Nanobody design against the 16S rRNA (guanine(966)-N(2))-methyltransferase RsmD

Target, RsmD from a marine metagenome: MGAIGQDLIGAHVLDLFAGSGALGLEALSRGASSVVFVERSRRALATLRANVQLLDAESRVTVIANDATSFAKSLTSGAYDLALADPPYGRGLASYLIEIFRKSEFASQLWVEHPRTDLMPEFPGLRQRKYGHTVISIVEANP

Starting nanobody, numbered sequentially along the chain: QVQLVESGGGLVQPGRSLRLSCAASGYTISNAVMAWYRQAPGKQRELVASIRSDGRTRYADSVKGRFTISRDNGKNTVYLQMNSLKPEDTAVYYCNVEGDLYWGQGTQVTVSS

Structure prediction before any mutation:
Amino acid sequence: MGAIGQDLIGAHVLDLFAGSGALGLEALSRGASSVVFVERSRRALATLRANVQLLDAESRVTVIANDATSFAKSLTSGAYDLALADPPYGRGLASYLIEIFRKSEFASQLWVEHPRTDLMPEFPGLRQRKYGHTVISIVEANP
Amino acid sequence: QVQLVESGGGLVQPGRSLRLSCAASGYTISNAVMAWYRQAPGKQRELVASIRSDGRTRYADSVKGRFTISRDNGKNTVYLQMNSLKPEDTAVYYCNVEGDLYWGQGTQVTVSS
Repeated sequence: MGAIGQDLIGAHVLDLFAGSGALGLEALSRGASSVVFVERSRRALATLRANVQLLDAESRVTVIANDATSFAKSLTSGAYDLALADPPYGRGLASYLIEIFRKSEFASQLWVEHPRTDLMPEFPGLRQRKYGHTVISIVEANP
Repeated sequence: QVQLVESGGGLVQPGRSLRLSCAASGYTISNAVMAWYRQAPGKQRELVASIRSDGRTRYADSVKGRFTISRDNGKNTVYLQMNSLKPEDTAVYYCNVEGDLYWGQGTQVTVSS
């Protein structure tokens, strides 16, 4: 989580595959003005909503019960400043989300956490930060 | 319960204007990305315009310069000003919140001589 920069002030953030909300809630702590969380699991949604309430963040948060890749395909270009994703391992979801992003560019940047073993597309706009067995893939939208 | 109610559609002659409204209830739009989509008979639904919570907008190429999306968070309402209407703009227009989160029932716009 230390990979998110300090300057998220005023950002509209999307947390795909939100889980407990760790990524999106960290973005709020770093100055994001709002976060939209997408999570499908009933158990994870309950945890996420509890964490939002505990941090008194309800007015800056939207929680969407939906499949993250299906939801991402519905988004318009430029909808968010930053999209964050920590998809479950072993299903090719990180690379699939990146391909969705390359078509629609629904945020200014997409940050996807995945294991080193994932097969990722190669293209000039893909940057990576490696942290042990975990990689954060970063894709920027064209201006 | 969330409702998005579109209004302002109708039959108009080419070159005329219409203003669509979308009033939201049960959901506060102030932090949401709002959009208008349209669907003509036999065609896929397409994005017309979107507006972020910070006011930034995007438009389909086919409507740039003619249509303007705007929002009034105090009235919980989104608008679409449609100028210089063409027969090709004939469609059902749908109000949308945050991608697939919420959709309105739609309002018919018909541009015909």

All structures and outcomes below were computed, and none was measured in an experiment.

Variant 1 put leucine in place of Ala32 in CDR1 and threonine in place of Asp100 in CDR3. Ala32 had no steady contact, while Asp100 lay against target Ser74 and hydrogen-bonded to it through its backbone. The binder was predicted to be far tighter than the starting design and became the template. The pose shifted: Leu32 packed on target Val36 and Thr62, Thr100 met Phe71, and binder Asn31 gained a hydrogen bond to Thr62, though some CDR3 contacts were lost. Better nonpolar packing probably helped, but neither mutation was tested alone.

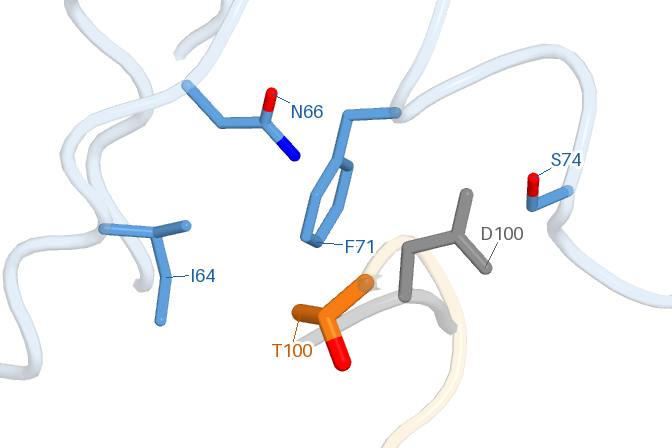
Threonine in place of Asp100 near target Phe71 and Ser74, with the old side chain gray, the new one orange and target residues blue. Here and below, any dashes link polar atoms that lie close in one sampled model; the discussion ignores those that don't recur across predictions.

Variant 2 had proline in place of Arg52 in CDR2. The arginine formed a salt bridge with target Asp81, bonded to the Gly78 backbone and packed on Ala79 and Tyr80. The predicted effect on affinity was strongly detrimental, and no reliable pose emerged. Proline can make neither polar interaction and may also have strained the backbone.

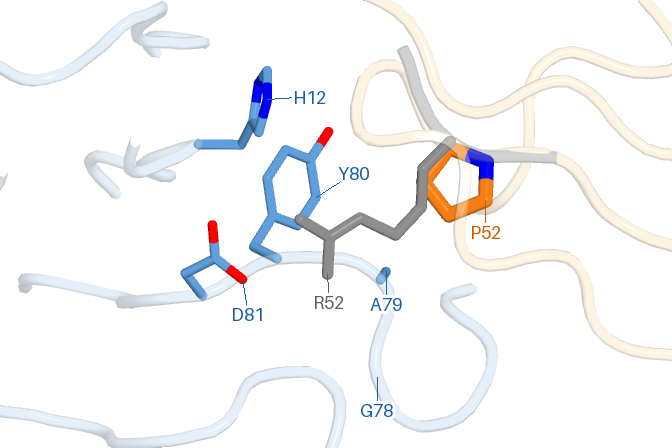
Proline in place of Arg52, drawn on the template's pose beside target Gly78, Ala79, Tyr80 and Asp81.

Variant 3 placed alanine at Ser53, which hydrogen-bonded to target His12, and lysine at Arg58, which packed on target Ser77 and bonded to its backbone. The computed verdict was a gain, making this the template. Ala53 only grazed His12, while Lys58 kept the backbone bond and added another to Ser77. That bond may have helped, although the two mutations were not separated.

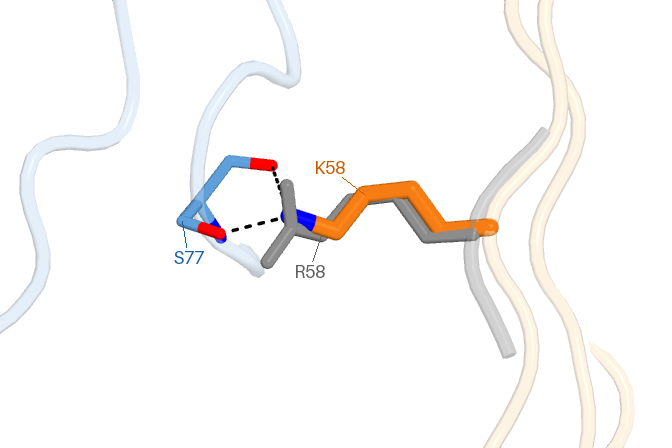
Lysine in place of Arg58 beside target Ser77.

Variant 4 had glutamine in place of both Glu98 and Thr100. Glu98 packed on target Thr76 and bonded to it twice, and Thr100 rested on Phe71. Predicted binding was on par with the template, which was retained. Gln98 preserved both bonds and also reached target Leu75, while Gln100 merely brushed Ile64, Asn66 and Phe71. The charge at position 98 appeared dispensable.

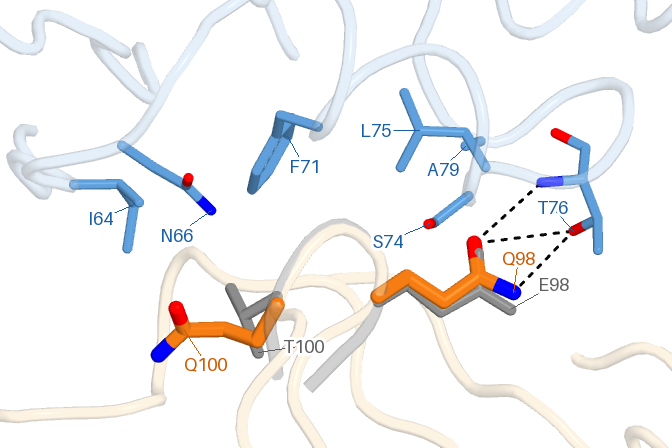
Glutamines in place of Glu98 and Thr100 near target Ile64, Asn66, Phe71, Leu75 and Thr76.

Variant 5 had aspartate in place of Asn31, which packed on target Ser34 and hydrogen-bonded to Thr62 and the Ser59 backbone. The modelled effect on affinity was severely detrimental, with no dependable pose. Aspartate has nearly the same shape, so the likely causes were the lost amide donor and a negative charge in a partly enclosed site.

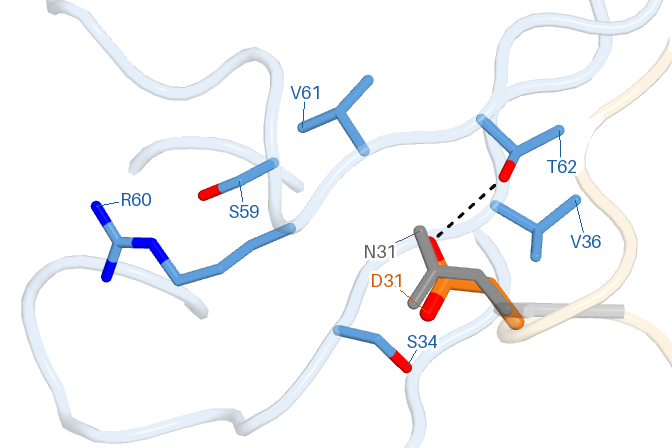
Aspartate in place of Asn31 near target Ser34, Ser59 and Thr62.

Variant 6 restored arginine in place of Lys58, the partner of target Ser77, and put tyrosine in place of Glu98, the partner of Thr76. The prediction was a large loss, and the complex could not be placed with confidence. Arginine had been accommodated in earlier designs, so suspicion fell on the tyrosine ring, perhaps too bulky beside Thr76.

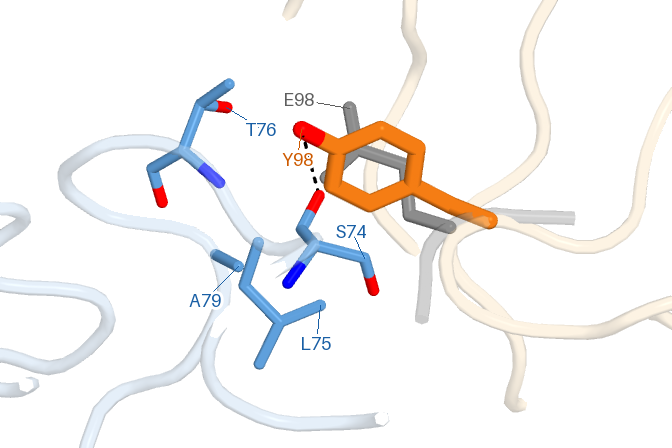
Tyrosine in place of Glu98 near target Ser74, Leu75 and Thr76.

Variant 7 had alanine in place of Asn31, the residue bonded to target Ser59 and Thr62. The binder was predicted to be looser than the template. Ala31 made only glancing contacts with Ser34, Thr62 and their neighbors. A methyl group evidently fitted, but could supply neither hydrogen bond.

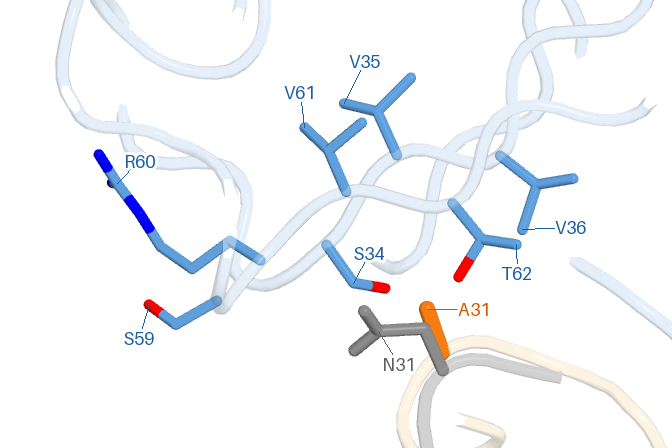
Alanine in place of Asn31 near target Ser34, Val36, Arg60 and Thr62.

Variant 8 put valine in place of Asn31 and serine in place of Asp54. Asn31 held its two bonds to the target, while Asp54 packed on target His12, close to the like charge of Asp81. The expected effect on affinity was strongly detrimental. Val31 packed on Ser34, Arg60 and Thr62 without hydrogen bonds, and Ser54 scarcely reached His12. Binder Arg52 and Arg56 both lost their salt bridges to Asp81. Asp54 may have helped position those arginines, though the valine could also explain the loss.

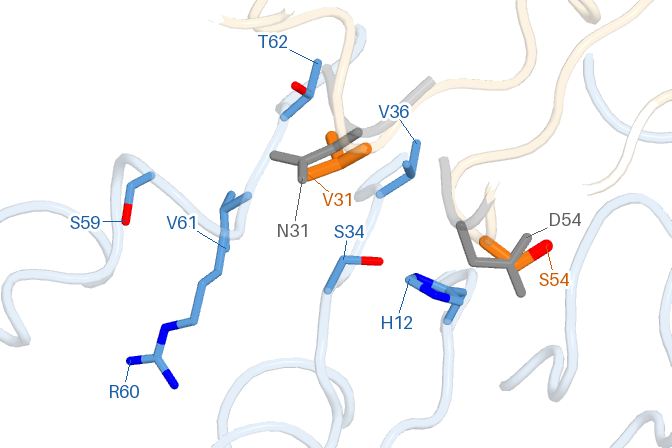
Valine in place of Asn31 and serine in place of Asp54, with target His12, Ser34, Arg60 and Thr62.

Variant 9 had isoleucine in place of Asn31 and arginine in place of Lys58, changing the partners of target Ser59, Thr62 and Ser77. The computed verdict was a loss. Ile31 packed on target Ser34, Val36, Val61 and Thr62, and Arg58 kept only the backbone bond to Ser77. Both positions gave up hydrogen bonds, and the added packing apparently did not compensate.

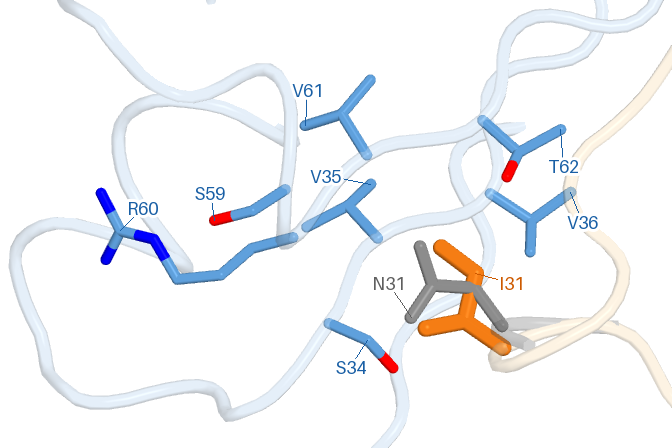
Isoleucine in place of Asn31 near target Ser34, Val36, Val61 and Thr62.

Variant 10 put glutamine in place of Thr28, which only skimmed target Thr62, and leucine in place of Asp54, which lay against His12. Binding was predicted to be far looser than the template's, and no credible pose was found. Since Thr28 contributed little contact, removing Asp54 was the likelier cause, though again it was not isolated.

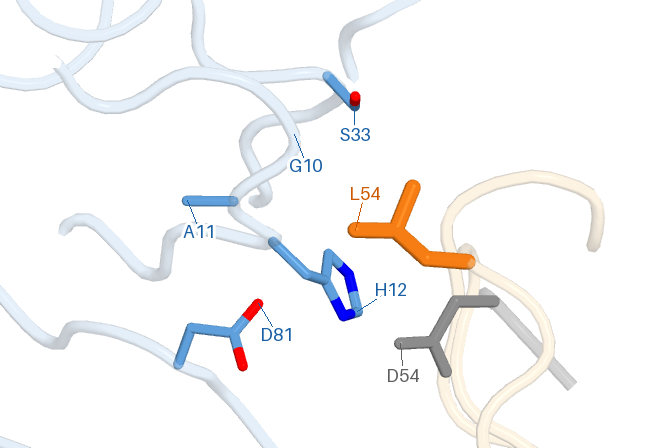
Leucine in place of Asp54 near target His12 and Asp81.

Variant 11 had serine in place of Glu98, which packed on and bonded twice to target Thr76. No effect on affinity was expected, and the template stayed. Ser98 kept just the bond to the Thr76 backbone, suggesting that a small polar side chain was enough.

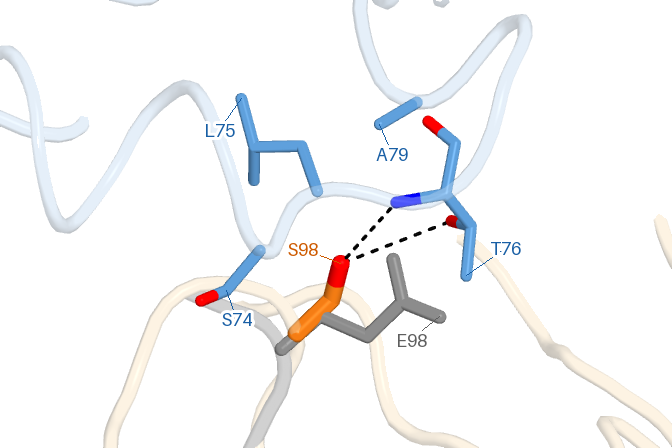
Serine in place of Glu98 beside target Thr76.

Variant 12 put serine in place of Arg56, a salt-bridge partner of target Asp81, and leucine in place of Gly99, whose backbone bonded to target Asn66. The modelled result was a large loss, without a trustworthy pose. Serine could not maintain the salt bridge, and leucine may have crowded or reshaped CDR3. Either could have been responsible.

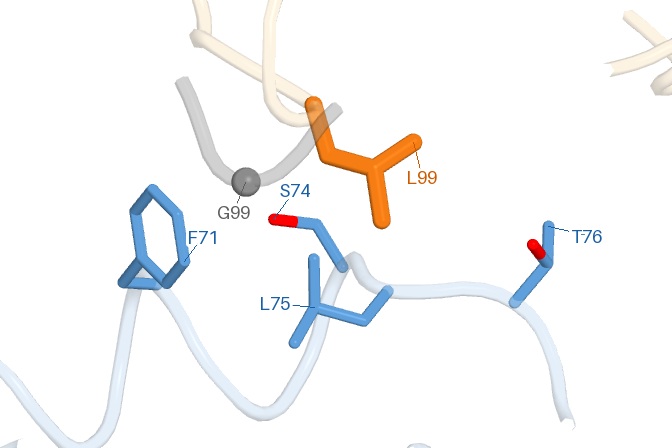
Leucine in place of Gly99, drawn on the template's pose near target Phe71, Ser74, Leu75 and Thr76.

Variant 13 had glycine in place of Arg52, which engaged the target loop from Gly78 to Asp81. The binder was predicted to be much looser than the template and had no well-defined pose. Glycine and proline have opposite effects on backbone freedom, so their shared outcome pointed to the missing arginine side chain.

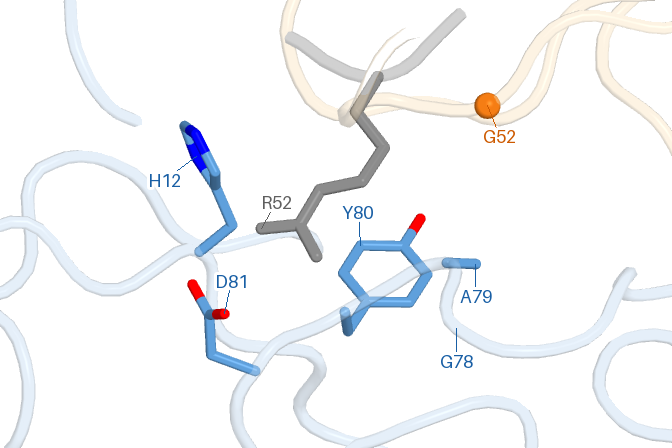
Glycine in place of Arg52 near target Gly78, Ala79, Tyr80 and Asp81.

Variant 14 had methionine in place of Tyr27 in CDR1. The tyrosine packed on target Thr62 and Ile64 and bonded to the Val63 backbone. The predicted effect on affinity was beneficial, and this became the template. Met27 made only faint contact with Ile64, so the contacts did not explain the improvement.

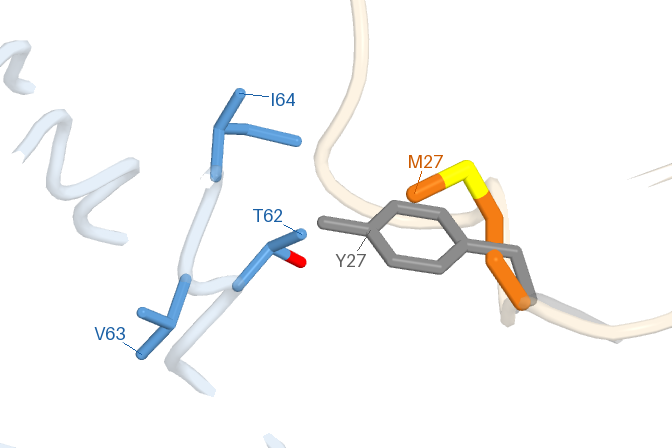
Methionine in place of Tyr27 near target Thr62, Val63 and Ile64.

Variant 15 put valine in place of Leu32, which packed on target Val36 and Thr62, and isoleucine in place of Val33, which packed on Ala79 and Tyr80. The computed verdict was a large loss. Ile33 kept its partners, but Val32 no longer reached Val36, and binder Glu98 lost its bond to the Thr76 backbone. The shorter residue at 32 was a plausible cause, though added bulk at 33 could have contributed.

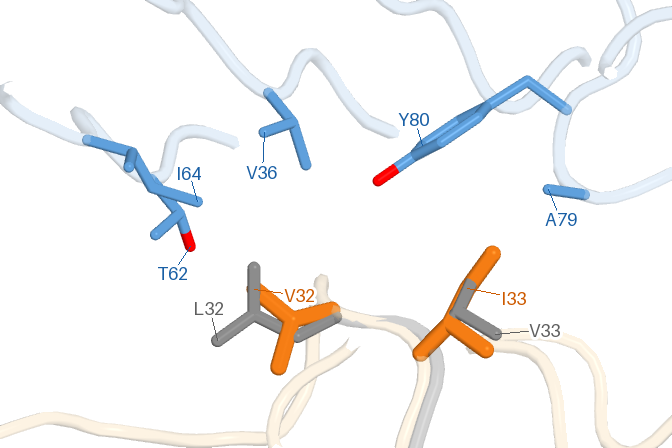
Valine in place of Leu32 and isoleucine in place of Val33, with target Val36, Thr62, Ala79 and Tyr80.

The best design was variant 14, carrying Met27, Leu32, Ala53, Lys58 and Thr100. Its interface was modelled with confidence, and it was predicted to bind far better than the starting nanobody.

Final sequence: QVQLVESGGGLVQPGRSLRLSCAASGMTISNLVMAWYRQAPGKQRELVASIRADGRTKYADSVKGRFTISRDNGKNTVYLQMNSLKPEDTAVYYCNVEGTLYWGQGTQVTVSS

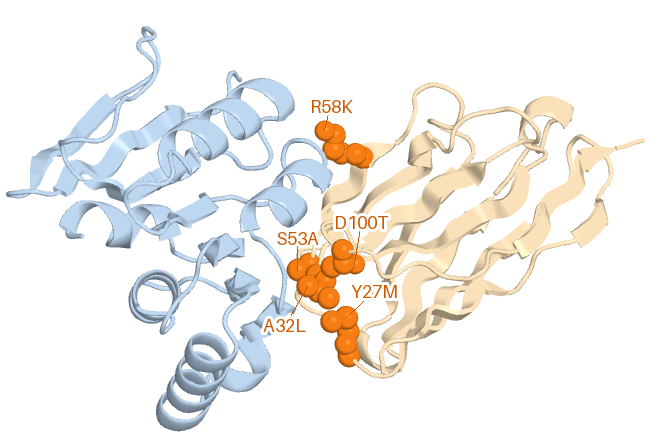
The final complex, with the target pale blue, the binder pale orange and side chains that differ from the start as orange spheres.

Against this target, the predictions favored a binder with Asn31 hydrogen-bonding to target Ser59 and Thr62, and Arg52 spanning the loop from Gly78 to Asp81. Charged, small or branched nonpolar replacements at 31 all fared worse, as did proline and glycine at 52. Methionine was preferred to tyrosine at 27, and position 98 accepted glutamate, glutamine or serine facing target Thr76.

On the weaker evidence of paired mutations, the predictions also favored leucine at 32 reaching target Val36, valine at 33 against Ala79 and Tyr80, lysine at 58 beside Ser77, and a neutral residue at 100 near Phe71. They argued against bulky residues at 98 and 99, against giving up the Arg56 salt bridge, and against removing Asp54 merely because it sat near target Asp81.